# Nanobody substitutions against a limpet fucolectin-1-like protein

The target was a fucolectin-1-like protein from the limpet Patella vulgata, possibly a single domain of it.

Target sequence: DPWWQVDLQNTYNITSVTISNRVDDKQDVGHRLSDTSIIVYETTPSPSTAFTVCKFIPGIFGCTIRTFECDGVAIGRWVRITKPTDVLTLCEVEVRGTMI

Starting nanobody (VHH) sequence: QVQLQESGGGLVQAGGSLRLSCAASERTDRINIMGWFRQGPGKEREFAAAIKRLRDSTYYADSVKGRFTISRDNDKNTVYLQMNSLKPDDTAVYYCAADLEVSTGRNVGEERYDYWGQGTQVTVSS

Predicted structure:
């Protein structure tokens, strides 16, 4: 599964993730998010590392800016955006979180 | 609640240097971004520089790049703005600002910051 990831270098309560495309993006299909998960890890990510789902994004997300608020408490240090198949292509990702 | 106290302002000749300090009541390694803004006579407050905790990333307005350097001393809970090659146009009240929320984006604008100091006057004479 393709993924994007960031290490926040400390543990936070993750509140939202904003995913954006640049205005000059010409390939709408190549930037679609389909059944994408935003997940949060407290410890170093690996295939066996436990995680919390911040948000599951069903369907297609085109050339736009969208902010996804986590559905519940998502405490962690690493935030990953992943999807089950195909190529993951993101323009910019902003993760926001509060101090515990 | 984070309290910020600026110091180091004053009168300086054009071409001179000055170092501003911003002391924080919270540990600076727990503050995710600190920045400096300035407001010149008759002007709106504008961004000058910022430093993020993540990777110590620094950001500068085009008008100060190469002349100003922002840095952080976590032992003293203080952020500094080293201002070199000062010009009369740098005359302003300089405000320290901070935010505790982590953000991986590139937004360093005024709306990002929840905590502000009282400001320190910098006057650059010709």

The site comprised the target's strand running from Glu92 to Met99 and a neighbouring stretch between Asp7 and Thr15. Numbering is sequential along each chain and follows no antibody scheme.

Nothing was measured in the lab: every structure and every effect came from computational prediction. Each variant was built on and compared with the baseline, the best design up to that point.

## S103T

S103T, in CDR3, was predicted to destabilize the complex. The binder's Ser103 had hydrogen-bonded to the target's Glu94. Threonine keeps the hydroxyl and adds a methyl, but the variant could not be placed reliably, so the cause remained unclear.

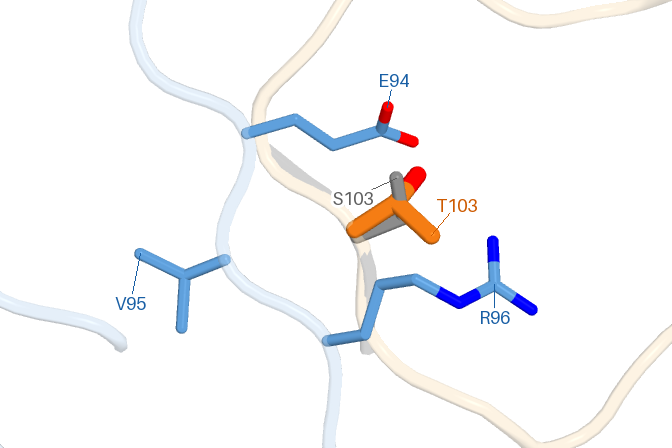
S103T beside the target's Glu94, Val95 and Arg96, with the old side chain gray, the new one orange and target residues blue. Each close-up shows one of several predicted models, with close polar atoms joined by dashes; the text follows the consensus of the predictions, so the two can differ.

## S103I

S103I was predicted to stabilize the complex and became the baseline. Ile103 gave up the bond to Glu94, packed against the target's Leu8, Tyr12, Val95, Arg96 and Gly97, and formed a backbone hydrogen bond with Val95.

The pose shifted: the binder's Glu101 paired its backbone with Gly97, while its Asn32 left the target's Tyr12. Covering a largely nonpolar patch and pairing along the strand probably outweighed the lost contacts.

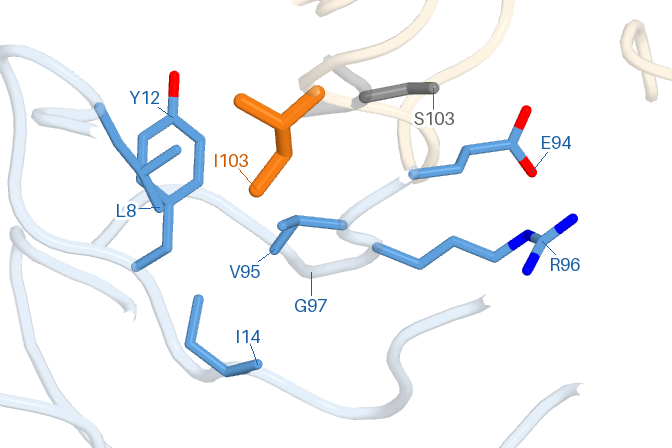
S103I among the target's Leu8, Tyr12, Glu94, Val95, Arg96 and Gly97.

## G105I

For G105I, in CDR3, the prediction was a large destabilization. Gly105 had only grazed the target's Glu92 and Val93, and the variant had no dependable pose. Glycine takes little room and allows unusual backbone angles, and the loop may have needed either property.

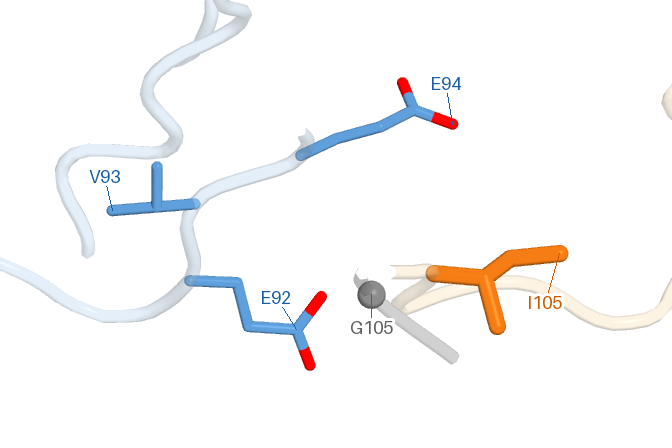
G105I near the target's Glu92, Val93 and Glu94.

## I103Y and G105I

Together, I103Y and G105I were predicted to destabilize the complex strongly. No credible binding arrangement emerged. Tyrosine might have been too large for Ile103's patch, but G105I had been damaging alone, so tyrosine's share could not be judged.

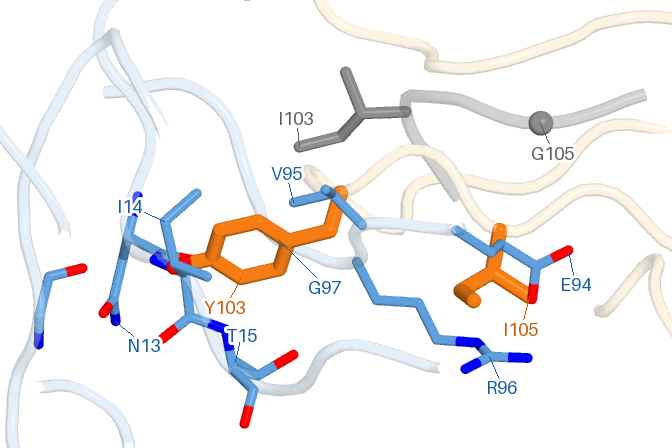
I103Y and G105I laid onto the baseline pose, near the target's Ile14, Thr15 and Glu94 to Gly97.

## R30H and I103S

Combining R30H in CDR1 with I103S greatly destabilized the predicted complex. His30 packed on the target's Met99, which Arg30 had only brushed. Ser103 returned to Glu94, the pose shifted, and the backbone bond between the binder's Glu101 and the target's Gly97 disappeared. Losing the isoleucine was the likely cause, although histidine's effect was not isolated.

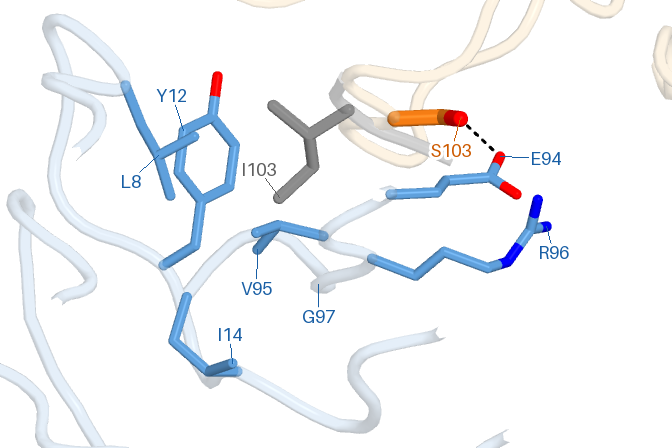
I103S with the target's Leu8, Tyr12 and Glu94 to Gly97.

## L54R

L54R, in CDR2, was predicted to be strongly destabilizing. Leu54 had rested against the target's Leu8 and Gln9, whereas arginine hydrogen-bonded to the backbone of Asp7. The binder's Arg55 also lost its backbone bond to Gln9. A new polar contact apparently could not replace leucine's nonpolar packing.

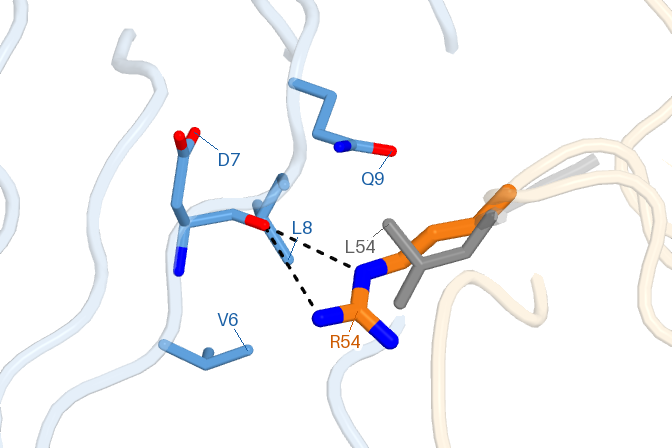
L54R beside the target's Val6, Asp7, Leu8 and Gln9.

## D29N and V102L

The pair D29N (CDR1) and V102L (CDR3) was predicted to stabilize the complex, and both were carried forward. Asp29 had scarcely reached the target's Met99, and Asn29 made no lasting contact. Val102 had packed on the target's Glu94 and Arg96, while Leu102 kept only Glu94.

Around them, the binder's Asp99 gained a salt bridge to Arg96, its Glu101 packed on Arg96 and hydrogen-bonded to the target's Thr15, and its Arg112 no longer sat near Arg96's like charge. This rearrangement may explain the gain, which could not be assigned to either substitution.

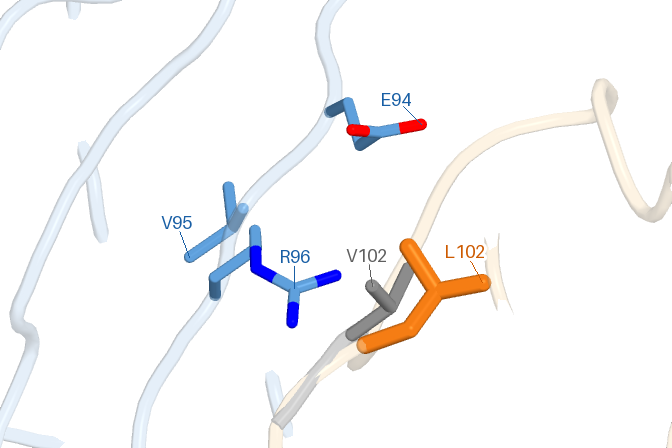
V102L beside the target's Glu94, Val95 and Arg96.

## R112K

With R112K, in CDR3, the complex was predicted to be more stable, and this variant became the baseline. Arg112 had both packed on and formed a salt bridge with the target's Glu94. Lysine kept just the salt bridge, so the contacts did not explain the improvement.

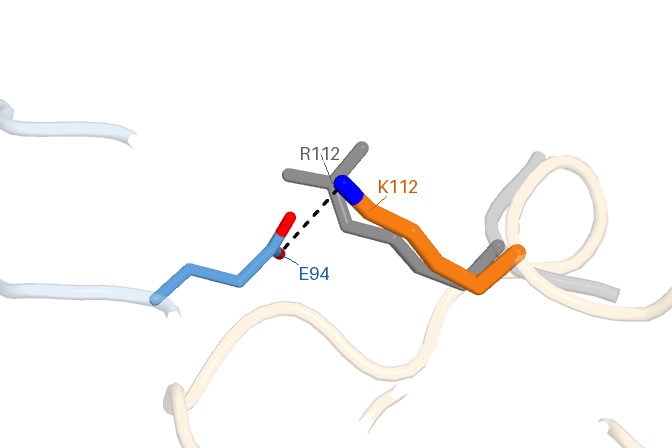
R112K with the target's Glu94.

## N32I

N32I, in CDR1, destabilized the modelled complex. Asn32 had hydrogen-bonded to the backbone of the target's Gly97, while isoleucine packed on Tyr12 and Met99. The binder's Arg55 lost its backbone bond to Gln9 as well. An exposed backbone group seemed better served by an amide than by nonpolar packing nearby.

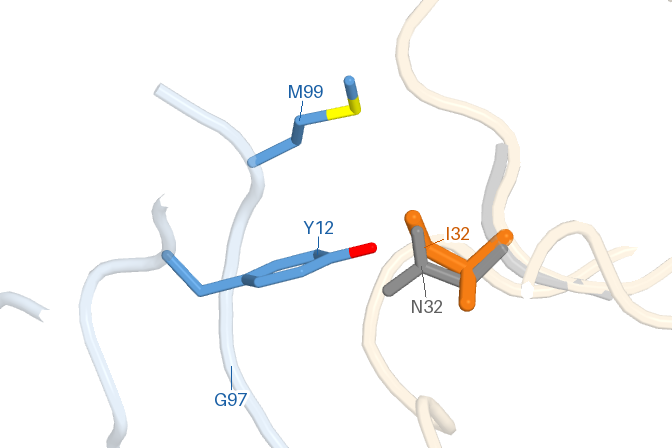
N32I near the target's Tyr12, Gly97 and Met99.

## R55I and T104L

A large destabilization was predicted for R55I (CDR2) with T104L (CDR3). Arg55 had bonded to the target's Asp7 backbone and Gln9, but isoleucine held no stable contact.

Thr104's side chain had hydrogen-bonded to the backbone of the target's Val93 and Val95. Leucine kept the backbone pairing with Val95 and reached Trp4 and Val6, but had no hydroxyl to offer. Either polar loss could have been responsible.

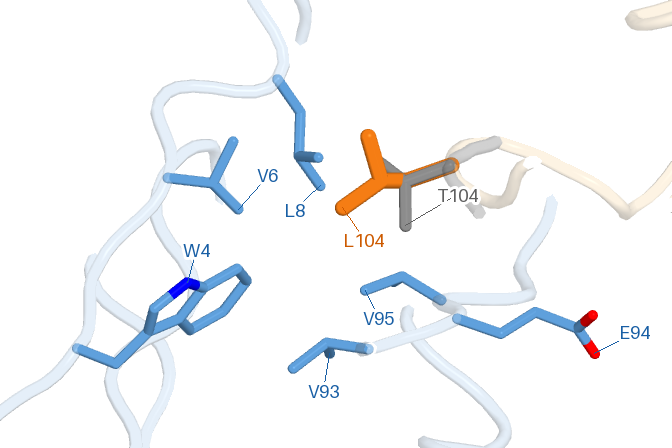
T104L among the target's Trp4, Val6, Leu8, Val93 and Val95.

## N32P and G105L

N32P with G105L was predicted to destabilize the complex severely. The variant's placement was too uncertain to read contacts. Proline removed the amide that had bonded to the target's Gly97, and leucine added bulk beside the strand, but their effects were inseparable.

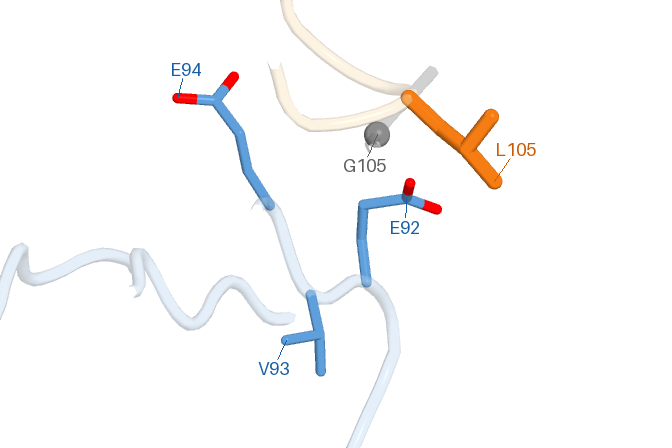
G105L laid onto the baseline pose, near the target's Glu92, Val93 and Glu94.

## G105N

On its own, G105N sharply lowered the predicted stability. Unlike glycine, asparagine hydrogen-bonded to the target's Val93 backbone and packed on Glu94. However, the binder's neighbouring Arg106 lost its backbone bond and packing with Glu92. Even a polar side chain making new contacts appeared to disturb the loop's path.

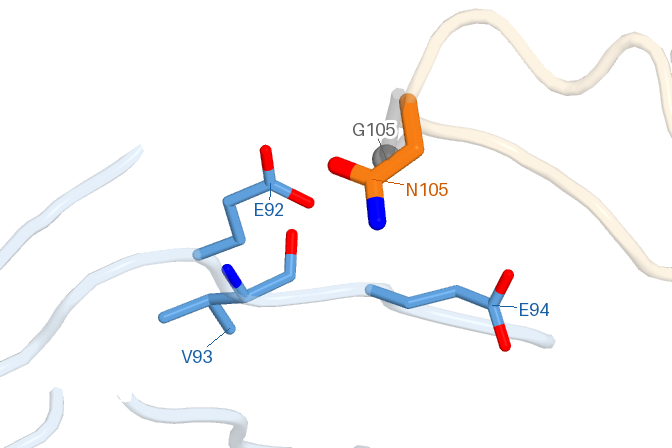
G105N beside the target's Glu92, Val93 and Glu94.

## T104W and G105F

T104W and G105F were jointly predicted to cause a large destabilization. Trp104 spread across the target's Trp4, Val6, Leu8, Val93 and Val95 but lacked threonine's side-chain hydrogen bonds, and Phe105 hardly met the target. In CDR2, Leu54 left the target's Leu8, and Arg55 lost its bonds to Asp7 and Gln9. The added bulk may have dislodged that loop, although neither substitution was tested alone.

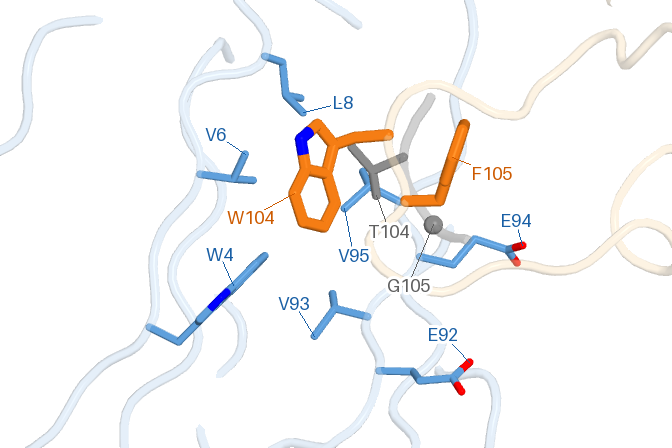
T104W and G105F with the target's Trp4, Val6, Leu8 and Glu92 to Val95.

## I103T

I103T was strongly destabilizing in the prediction. No trustworthy pose was found. Threonine branches like isoleucine but is shorter and polar, suggesting that the patch around the target's Leu8, Tyr12 and Val95 needed more hydrocarbon than it could supply.

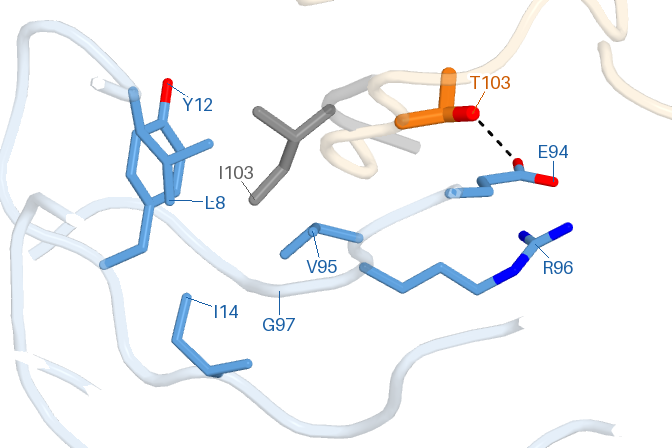
I103T with the target's Leu8, Tyr12 and Glu94 to Gly97.

## D99R and G105N

Pairing D99R, in CDR3, with G105N was predicted to destabilize the complex greatly. Reversing the charge removed the binder's Asp99 salt bridge to the target's Arg96, and neither new residue made a persistent contact. Because G105N alone had been very costly, the charge reversal could not be singled out.

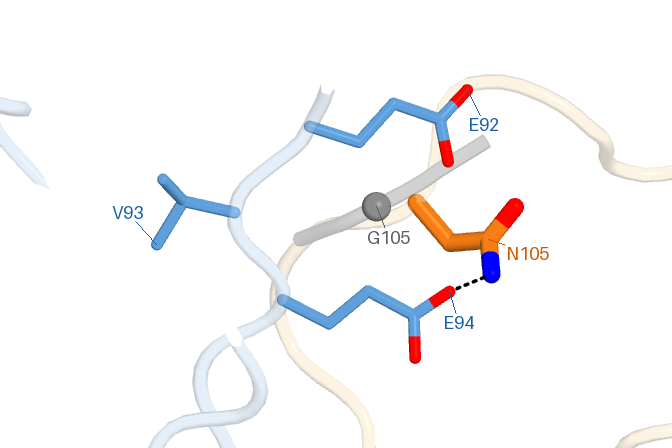
G105N near the target's Glu92, Val93 and Glu94.

## D99N and R106N

D99N with R106N, both in CDR3, left predicted stability about unchanged, and the baseline stayed. Asn99 lost the salt bridge to the target's Arg96. Asn106 gave up arginine's packing on Glu92 but retained the backbone bond, which needs no particular side chain.

Elsewhere, the binder's Thr104 lost its backbone pairing with Val95 and gained packing on Val6, and Leu102 picked up Arg96. The lost contacts were perhaps dispensable or offset by these gains.

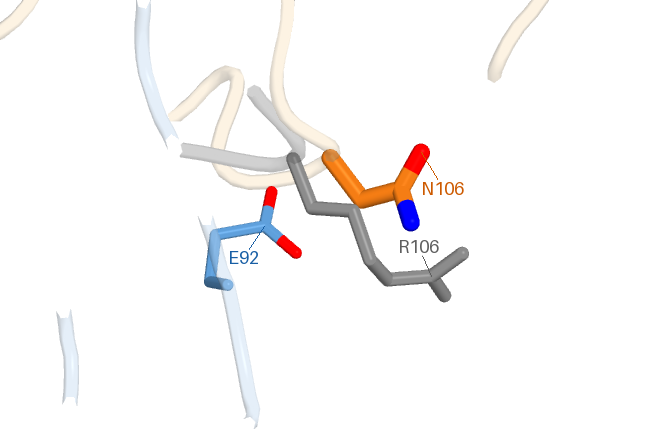
R106N beside the target's Glu92.

## L102N

The prediction for L102N was a steep drop in stability. Asparagine kept leucine's packing on the target's Glu94 and added a hydrogen bond. The binder's Glu101 gained a salt bridge to Arg96 but lost its Thr15 bond and its packing on Arg96 and Thr98. A nonpolar neighbour may have helped seat Glu101 against the strand.

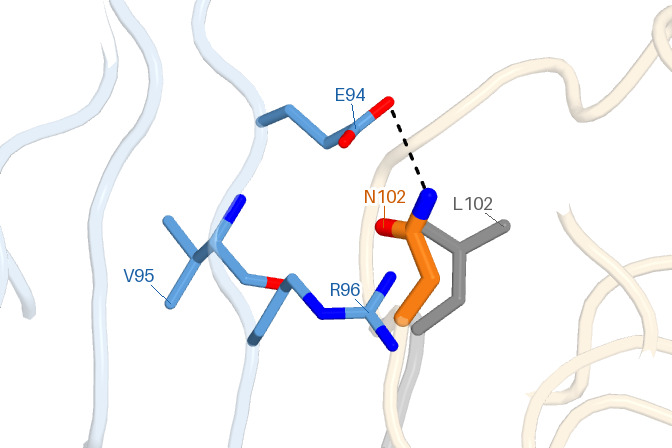
L102N beside the target's Glu94, Val95 and Arg96.

## I103E

I103E was predicted to destabilize the complex heavily. Glutamate formed a salt bridge with the target's Arg96 but lay near the like-charged Glu94, and it abandoned isoleucine's packing on Leu8, Tyr12, Val95 and Gly97. The pose shifted, with CDR1 and CDR2 exchanging contacts. A charge seemed a poor replacement for filling the nonpolar patch.

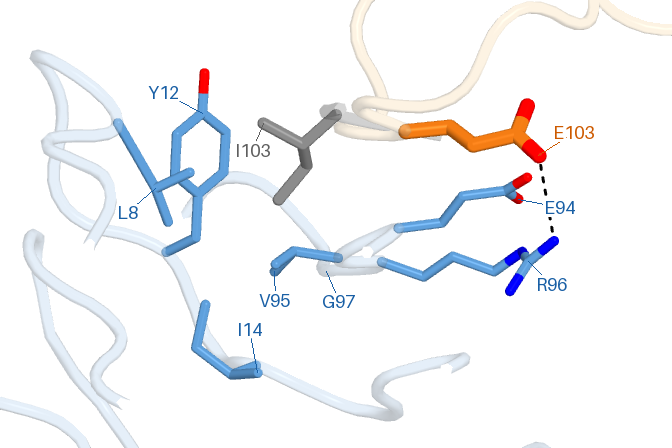
I103E with the target's Leu8, Tyr12 and Glu94 to Gly97.

## L102D

L102D greatly destabilized the computed complex. Aspartate still touched the target's Glu94, now with a like charge, and the binder's Asn32, Asp99 and Glu101 lost polar bonds. Repulsion may have contributed, but neutral asparagine had also fared badly, pointing to the loss of leucine's nonpolar side chain as the shared cause.

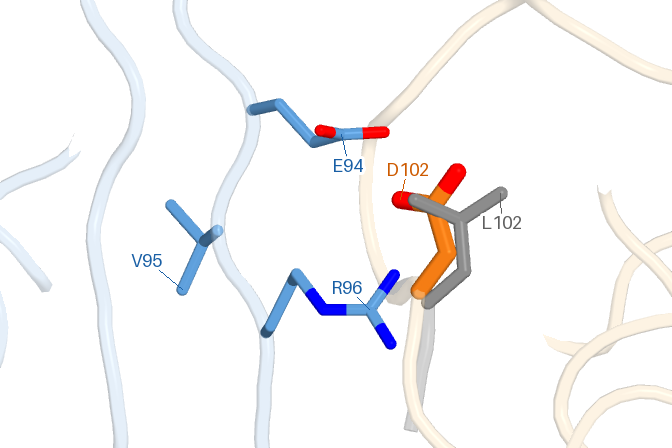
L102D beside the target's Glu94, Val95 and Arg96.

## What the predictions favor against this target

The best design carried D29N, V102L, S103I and R112K. It was predicted to form a far more stable complex than the starting nanobody, with a confidently modelled interface.

Final sequence: QVQLQESGGGLVQAGGSLRLSCAASERTNRINIMGWFRQGPGKEREFAAAIKRLRDSTYYADSVKGRFTISRDNDKNTVYLQMNSLKPDDTAVYYCAADLELITGRNVGEEKYDYWGQGTQVTVSS

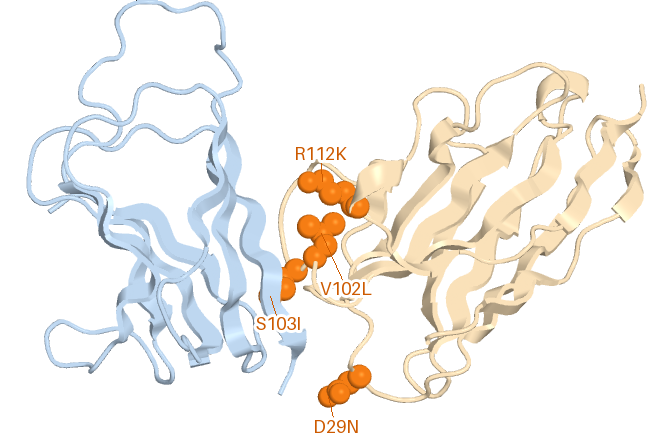
The final complex, with the target pale blue, the binder pale orange and side chains that differ from the start as orange spheres.

The predictions favored a CDR3 lying along the target's Glu92 to Gly97, with backbone hydrogen bonds from binder positions 101, 103, 104 and 106. Position 103 suited a nonpolar isoleucine covering the target's Leu8, Tyr12 and Val95. Leucine outperformed polar residues at 102, and glycine was preferred at 105. Threonine at 104 bonded to the target's backbone, though its replacements were tested only in pairs.

Around this core, the predictions favored the binder's Leu54 against Leu8 and Gln9, its Asn32 bonded to Gly97, and lysine over arginine at 112, opposite Glu94. Arg55 linked CDR2 to the target's Asp7 and Gln9, while the binder's Asp99 and Arg106 tolerated joint replacement by asparagine.

The changes to avoid, on these predictions, were adding a side chain at 105, removing the amide at 32, and trading nonpolar packing at 54, 102 or 103 for a hydrogen bond or a charge.